Substitutions in a minibinder against a Sphingobacterium response regulatory domain

Target, from a Sphingobacterium response regulatory domain-containing protein: MHQHTLIVDDNRLNHFILDFLLRNSNSEIQPISYYNGFEVIEKLKQSDGPQEKFLIFLDINMPVINGWQVLEFIEESDLLENIKVIILTSEVTPQIKNRAFSYNSVINFVEKPINKEKIMELIDCE

Starting minibinder, 63 residues: SIEALREQVFILRLFLRRYPPRDGADDAEIAETRAQALRQLPELAVAIPVAKAEQRRSGGHNQ

The predicted pose of the binder on its target:
């Protein structure tokens, strides 16, 4: 039973902030950073199927392959039931929130900036 | 939330204290992250008072 926590965001500072919060909420979590949608999709294609579970903190606004395209890949994937996605975004509108939750992998939609208490809620809710 | 903004300021300051500029040995990724942190801190210094003002207007009153 292998669980991987992934951070997908094109902004390097966002990785530092979220990595710090995750590690300080649970020292066993060692997040893996991906800086675009292509990199994370390639990681997911290499999965050992039902033996690997993924919790993905996903930014929507990324160049080339954005977060929506990542969500579409997951939705059509055999891995769908093994992947849980938390959307982190700077803008929260009803349209974006409704679209995010139209994907079966999305378990939460959170406005940046995020704090430690919210992180702890999210990682305990598997 | 105001707590999240303050926590971000703390984390950015922690990064800057642990990775000060260094002659000739500075990692390019660290230098870029430092530059981003230095750009964000003034923005957060403005955002926190604005968020406090908005919280007071929308905080309601049960008193």
């Amino acid at each position: 039973m292998h669980q991987h926590t992934l951070i997908v965001d094109d902004n390097r500072l966002n990785h530092f902030i979220l990595d710090f919060l995750l590690r300080n909420s649970n020292s066993e979590i060692q997040p893996i950073s991906y800086y675009n949608g292509f990199e994370v999709i390639e990681k997911l294609k290499q999965s050992d199927g039902p033996q690997e579970k993924f919790l993905i903190f996903l930014d929507i606004n990324m160049p080339v392959i954005n977060g929506w395209q990542v969500l579409e890949f997951i939705e059509e994937s055999d891995l769908l039931e093994n992947i849980k996605v938390i959307i982190l975004t700077s803008e929260v509108t009803p349209q974006i929130k409704n679209r995010a939750f139209s994907y079966n992998s999305v378990i939460n939609f959170v406005e940046k900036p995020i704090n430690k208490e919210k992180i702890m809620e999210l990682i305990d809710c598997e | 939330s105001i707590e999240a903004l303050r926590e971000q300021v703390f984390i950015l300051r922690l990064f800057l204290r642990r990775y000060p500029p260094r002659d000739g040995a500075d990692d390019a990724e660290i230098a870029e992250t430092r530059a981003q942190a230095l750009r964000q801190l003034p923005e957060l210094a403005v955002a926190i008072p604005v968020a406090k003002a908005e919280q007071r207007r929308s905080g309601g009153h049960n008193q």

The site on the target comprised a hydrophobic helical surface, formed by Leu13, Phe16, Ile17, Phe20 and Leu21, together with the basic helical residues Arg12 and Lys116 and the loop residues Asn11, Tyr35, Pro113 and Asn115. All structures and effects on binding were computed, not measured. Each design was made from, and compared with, the best sequence available at that point, termed the parent sequence. The first parent was the starting minibinder, which could not be placed reliably on the target.

Versus the parent sequence, the design with E3N was predicted to bind about equally well. Exchanging an acid for a shorter, neutral amide near the start of binder helix 1 left the binding mode unresolved, and the substitution was not kept.

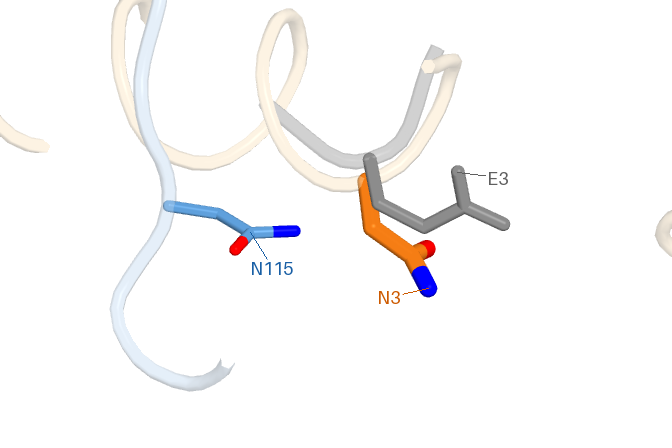
Binder substitution E3N is shown with target Asn115, with the old side chain in gray, the new one in orange and the target in blue. In every panel, a dashed line is a polar contact in that particular model; the text follows the consensus of the predictions, so the two can differ.

For E3R with F15Y, the predicted call was better. The binder now took up a defined position, with Arg3 forming a salt bridge to target Glu117 and Tyr15, also in helix 1, resting against target Phe16. The charge reversal may have replaced repulsion with attraction, while tyrosine retained a ring suited to an aromatic neighbor. The two effects were not separated, and both substitutions were carried forward.

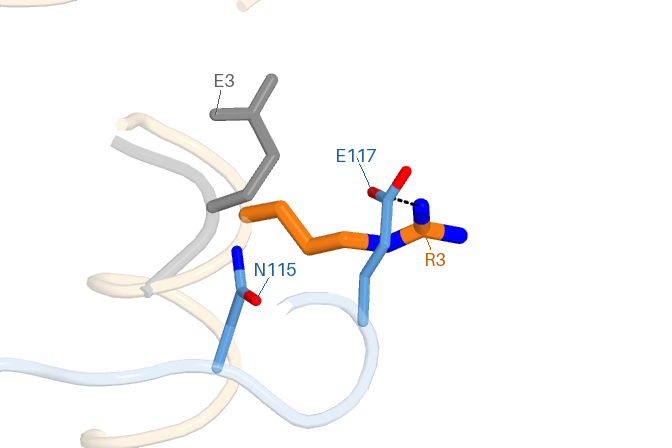
Binder substitution E3R is shown with target Asn115 and Glu117.

The modelled complex bearing F10P and L12F was likely looser than that of the parent sequence. Binder Phe10 had lain against target Phe20, and binder Leu12 against target Leu13 and Ile17, but the new design had no reliable placement. Proline removed an aromatic contact and probably disturbed helix 1, and the bulkier Phe12 may have fitted poorly. Both were discarded.

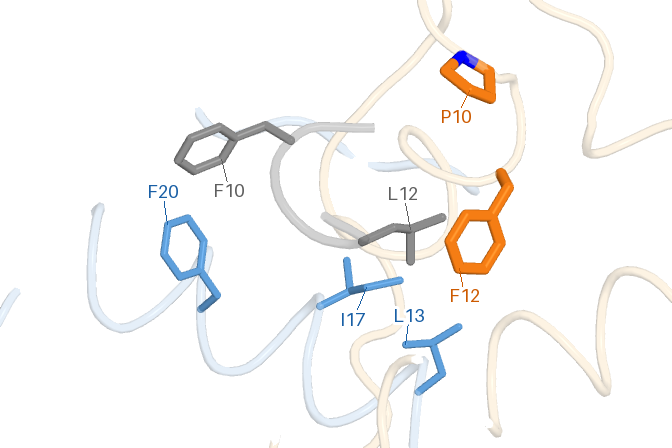
Binder substitutions F10P and L12F, laid onto the parent's pose, are shown with target Leu13, Ile17 and Phe20.

Adding Y15L to the binder was expected to weaken binding. The Tyr15 ring had met target Phe16, and with leucine in its place the binding mode again became uncertain. This suggested that hydrophobicity alone was insufficient here and that a broad, flat ring suited the site better. Tyr15 was retained.

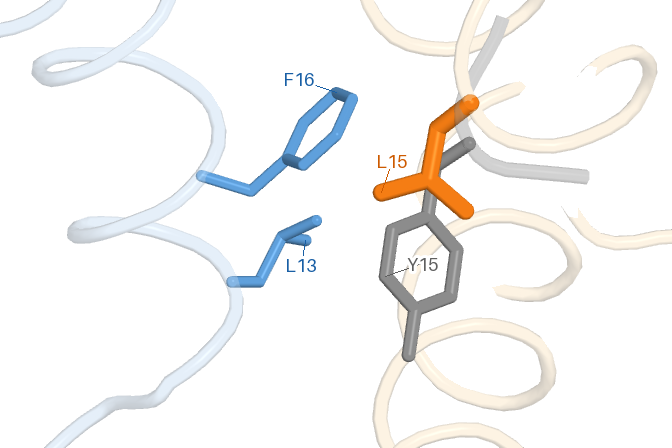
Binder substitution Y15L is shown with target Leu13 and Phe16.

Versus the parent sequence, the design with P42A was predicted to bind far better. Neither residue at this helix 2 position made a persistent target contact. Elsewhere, binder Tyr19 came against target Phe16, while binder Ala4, Glu7 and Gln8 lost their packing with target Pro113, Asn115 and Ile17, respectively. Alanine supplies the backbone amide hydrogen that proline lacks, so a more regular helix may have allowed the binder to seat differently. P42A was carried forward.

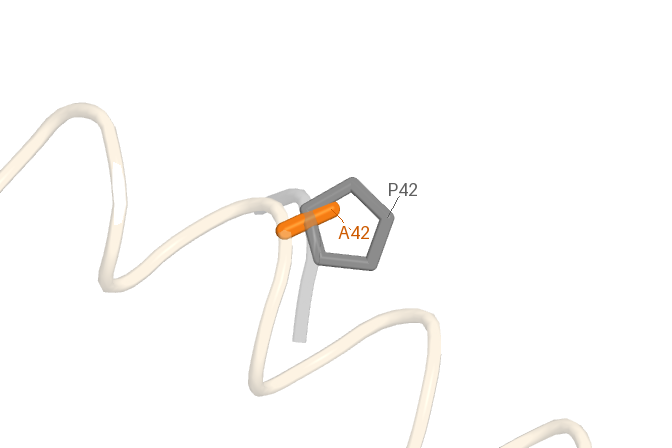
Binder substitution P42A is shown, with no target residue near enough to be drawn.

For E7L, the computed call was worse. In helix 1, binder Glu7 had lain along target Lys116 and hydrogen-bonded to its backbone. Leucine could not form that bond and only grazed target Phe20, Leu21 and Lys116, apparently giving up a specific polar interaction for little hydrophobic burial. Glu7 was retained.

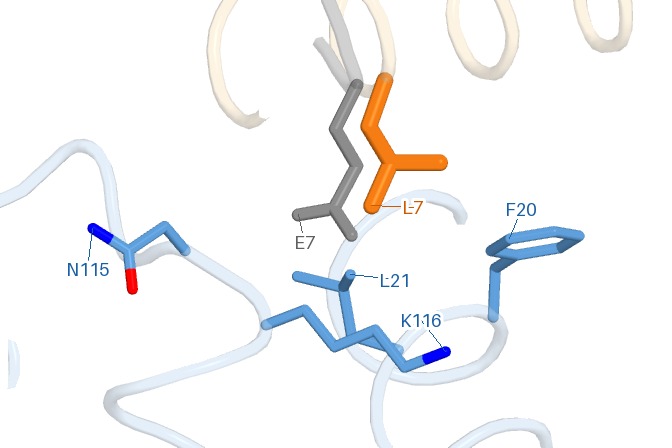
Binder substitution E7L is shown with target Phe20, Leu21, Asn115 and Lys116.

The complex formed by the binder bearing T33L was predicted to be far looser than with the parent sequence. In helix 2, Thr33 had sat against target Leu13, whereas Leu33 met target Arg12. Packing was also lost between binder Glu29 and target Arg12 and between binder Ala37 and target Leu13, although binder Glu7 gained contact with target Asn115. The larger side chain may have prevented this helix from approaching closely, and it was rejected.

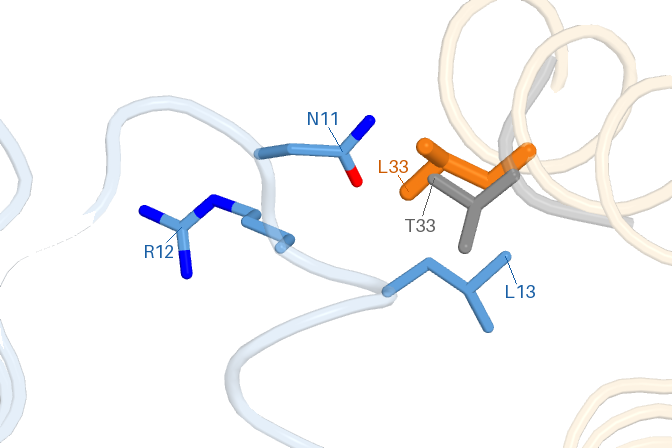
Binder substitution T33L is shown with target Asn11, Arg12 and Leu13.

Adding R3A and D26T was expected to make binding weaker. In this parent, binder Arg3 no longer touched the target consistently, nor did Asp26 in the loop between the helices, and their replacements made no lasting contact either. Binder Asp23 gained a salt bridge to target Arg12, which also met binder Ala25 and Thr33, but binder Tyr19 left target Phe16. The aromatic loss may have outweighed the gains, although the contacts offered no clear explanation. Neither substitution was kept.

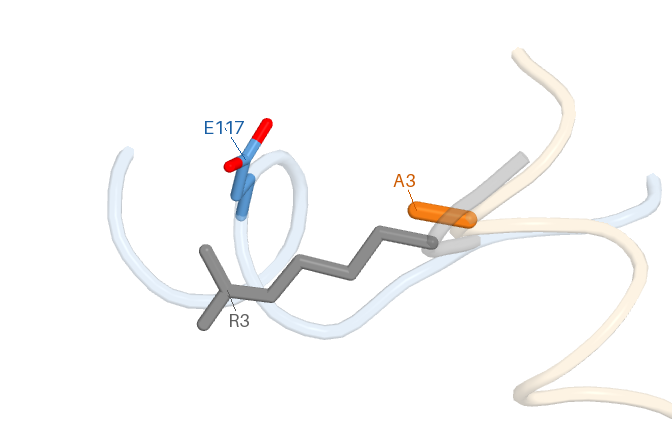
Binder substitution R3A is shown with target Glu117.

Versus the parent sequence, the design with E7D was predicted to bind worse. Asp7 preserved the hydrogen bond to the backbone of target Lys116 but lay against target Asn115 instead of Lys116, and binder Ala4 regained contact with target Pro113. Charge and hydrogen bonding thus seemed insufficient without the reach of glutamate, which was retained.

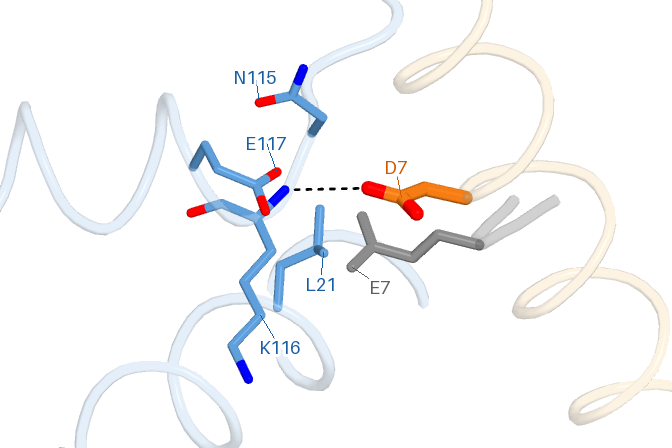
Binder substitution E7D is shown with target Leu21, Asn115, Lys116 and Glu117.

For Q36E, the predicted call was worse. In helix 2, binder Gln36 had touched target Leu13 and hydrogen-bonded to target Asn11, and glutamate kept only the Leu13 contact, while binder Glu7 picked up target Asn115. Although similar in shape, a carboxylate cannot donate a hydrogen bond as an amide can and is costlier to shield from water. Either difference could have explained the result, and Gln36 was kept.

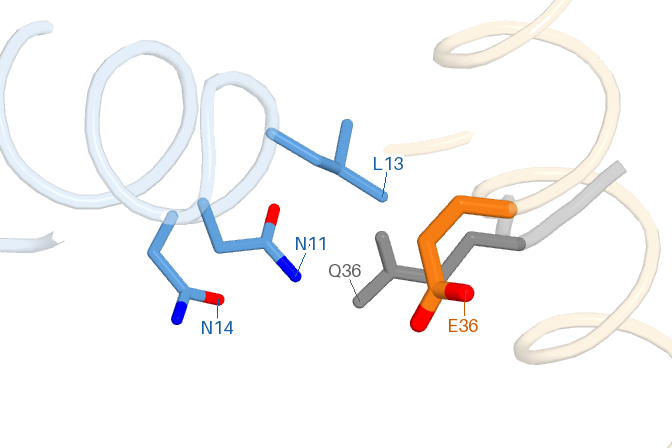
Binder substitution Q36E is shown with target Asn11, Leu13 and Asn14.

The modelled complex bearing Q8R was likely tighter than that of the parent sequence. Gln8, in binder helix 1, had only brushed target Pro113, whereas Arg8 packed against it. No salt bridge appeared, so the benefit plausibly came from a longer side chain reaching the proline ring. Q8R was carried forward.

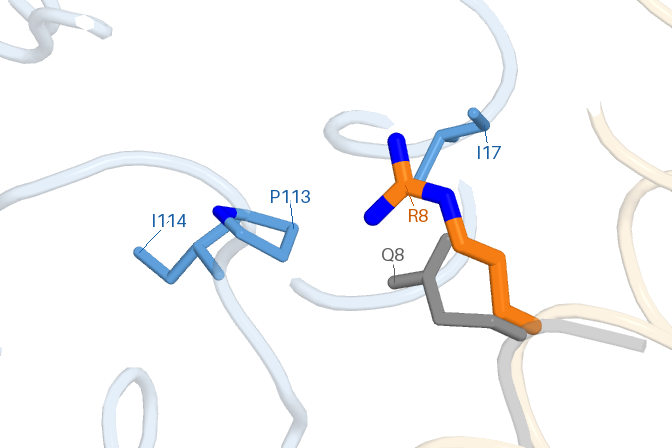
Binder substitution Q8R is shown with target Ile17, Pro113 and Ile114.

Adding R8T and Y15F was expected to make binding far weaker. Binder Thr8 still met target Pro113, and Phe15, like Tyr15, lay against target Leu13 and Phe16, so the contacts did not explain the size of the loss. The shorter reach or missing charge at position 8, the missing hydroxyl at position 15, or a combination could have been responsible. The parent sequence was unchanged.

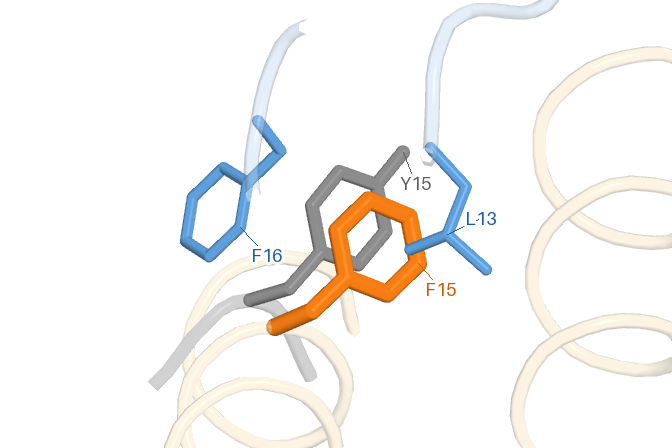
Binder substitution Y15F is shown with target Leu13 and Phe16.

Versus the parent sequence, the design with E7I and Q36K was predicted to bind worse. Binder Glu7 had contacted target Leu21 and Lys116 and bonded to the Lys116 backbone, but Ile7 merely skimmed Leu21. Binder Lys36 touched target Asn11 without the hydrogen bond that glutamine had made, and it lost target Leu13. Both changes removed a polar interaction, so either could have contributed, and neither was kept.

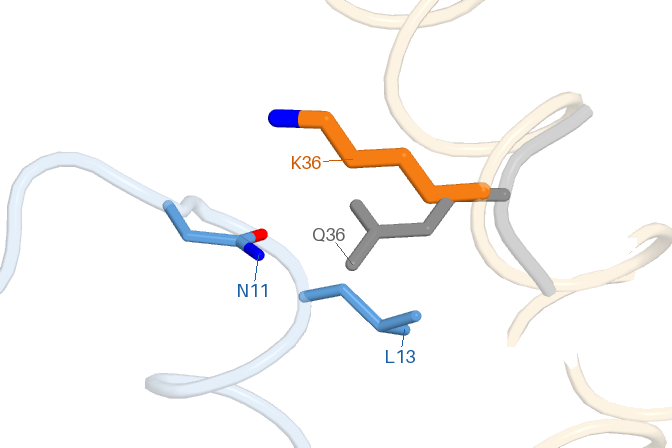
Binder substitution Q36K is shown with target Asn11 and Leu13.

For V50I, the computed call was no appreciable difference. This conservative change added a methylene group at a position in binder helix 2 that did not steadily engage the target before or after. Val50 remained in the parent sequence.

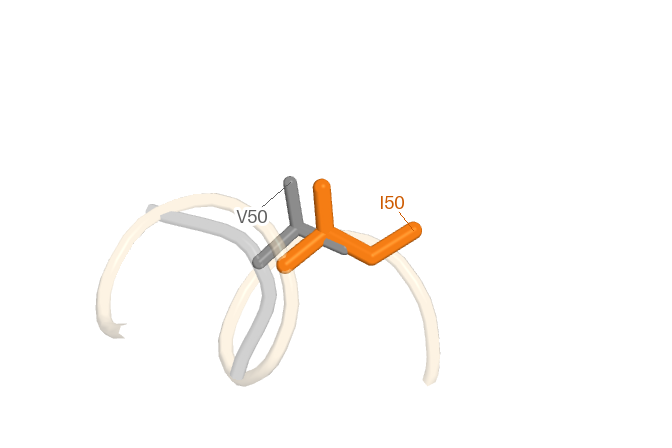
Binder substitution V50I is shown, with no target residue near enough to be drawn.

The complex formed by the binder bearing Y19P and A28R was predicted to be tighter than with the parent sequence. Loop residue Tyr19 had rested on target Phe16, whereas neither Pro19 nor position 28 in helix 2 held a target contact. Instead, binder Pro20 took over the contact with Phe16, and binder Arg22 and Asp23 gained backbone hydrogen bonds to target Arg12, while binder Glu29 ceased to pack against that arginine. Proline restricts backbone geometry and may have organized the loop, although a contribution from Arg28 could not be excluded. Both substitutions were carried forward.

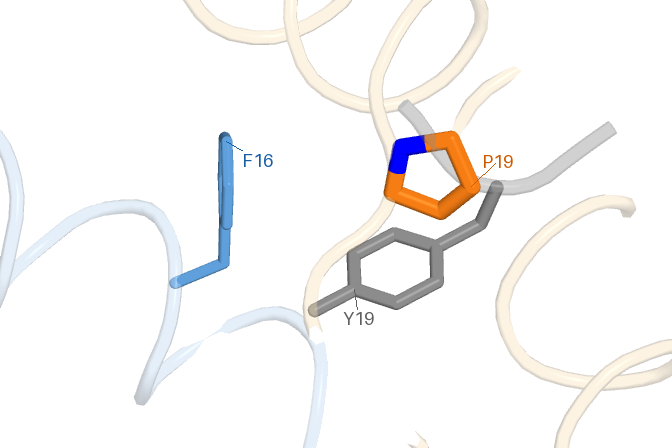
Binder substitution Y19P is shown with target Phe16.

Adding A37V was expected to leave binding about the same. Both side chains met target Leu13 from helix 2, but with valine, binder Tyr15 lost its contact with Leu13 and binder Thr33 its contact with target Arg12. Any benefit from the added nonpolar surface may have been offset by these shifts. Ala37 was retained.

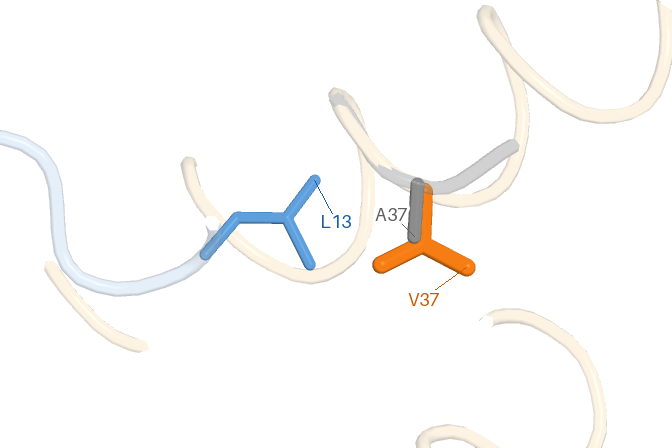
Binder substitution A37V is shown with target Leu13.

Versus the parent sequence, the design with Y15H and A25L was predicted to bind far worse. Binder His15 kept the contacts with target Leu13 and Phe16, and Leu25, like Ala25, touched target Arg12. However, binder Arg22 and Asp23 lost their backbone hydrogen bonds to Arg12, and Asp23 also lost its hydrogen bond to target Tyr35. Leucine may have crowded the loop, and the smaller, more polar histidine may have covered the hydrophobic surface less well. Both were discarded.

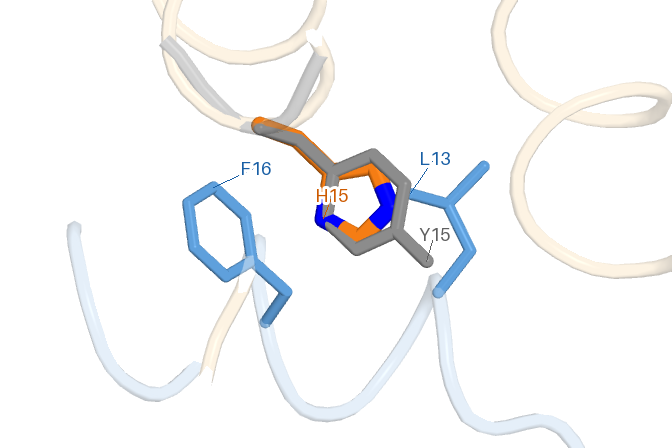
Binder substitution Y15H is shown with target Leu13 and Phe16.

For A25S with E29Q, the predicted call was worse. In the binder loop, Ser25 gave up the contact that alanine had made with target Arg12, and in helix 2, Gln29 replaced a salt bridge to Arg12 with a hydrogen bond and packing. Binder Arg18 met target Phe16 in place of Pro20, and the hydrogen bonds from binder Arg22 to target Arg12 and from binder Asp23 to target Tyr35 disappeared. A poorer hold on the arginine may have let the loop shift, and neither substitution was kept.

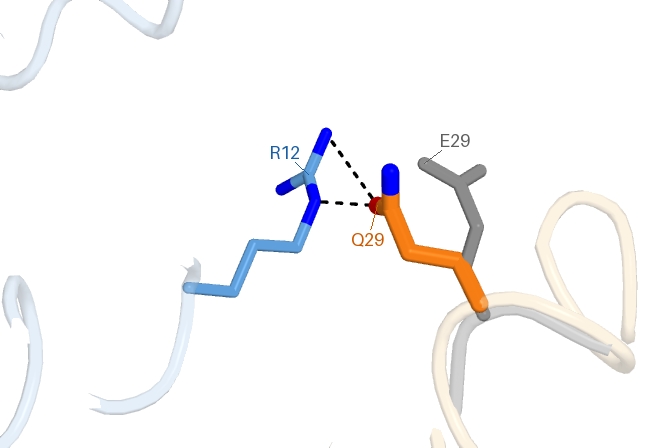
Binder substitution E29Q is shown with target Arg12.

The best design overall carried E3R, Q8R, F15Y, Y19P, A28R and P42A. It was predicted to bind far better than the starting minibinder, and its interface was modelled with confidence.

Final sequence: SIRALRERVFILRLYLRRPPPRDGADDREIAETRAQALRQLAELAVAIPVAKAEQRRSGGHNQ

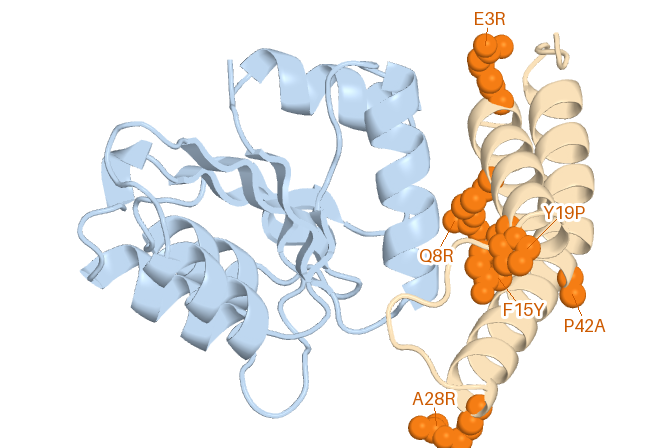
The final complex is shown with the target in pale blue, the binder in pale orange and the side chains that differ from the start as orange spheres.

Taken together, the predictions favored a binder that covered the target's hydrophobic surface and made specific polar contacts around it. In binder helix 1, Phe10, Ile11, Leu12 and Leu14 supplied nonpolar side chains for target Leu13, Phe16, Ile17, Phe20 and Leu21. Tyrosine was preferred at position 15, against target Leu13 and Phe16, although only its replacement by leucine was examined alone. Position 7 favored glutamate, which could both lie along target Lys116 and bond to its backbone, and position 8 favored a long arginine against target Pro113.

In helix 2, the predictions favored compact residues at positions 33 and 37 beside target Leu13, a neutral amide at position 36 for target Asn11 and, less certainly, an acid at position 29 for target Arg12. The preferred loop placed Pro20 on target Phe16, a small Ala25 and backbone hydrogen bonds at target Arg12, and Asp23 at target Tyr35. The changes they disfavored were aliphatic or shorter side chains at position 7, leucine at position 33, either charge at position 36, and combinations that stripped the loop of its hydrogen bonds. Proline depended on its setting: it was part of a favorable pair at loop position 19 and an unfavorable pair at helical position 10, and its removal from helix 2 gave a large predicted gain from a position with no lasting target contact.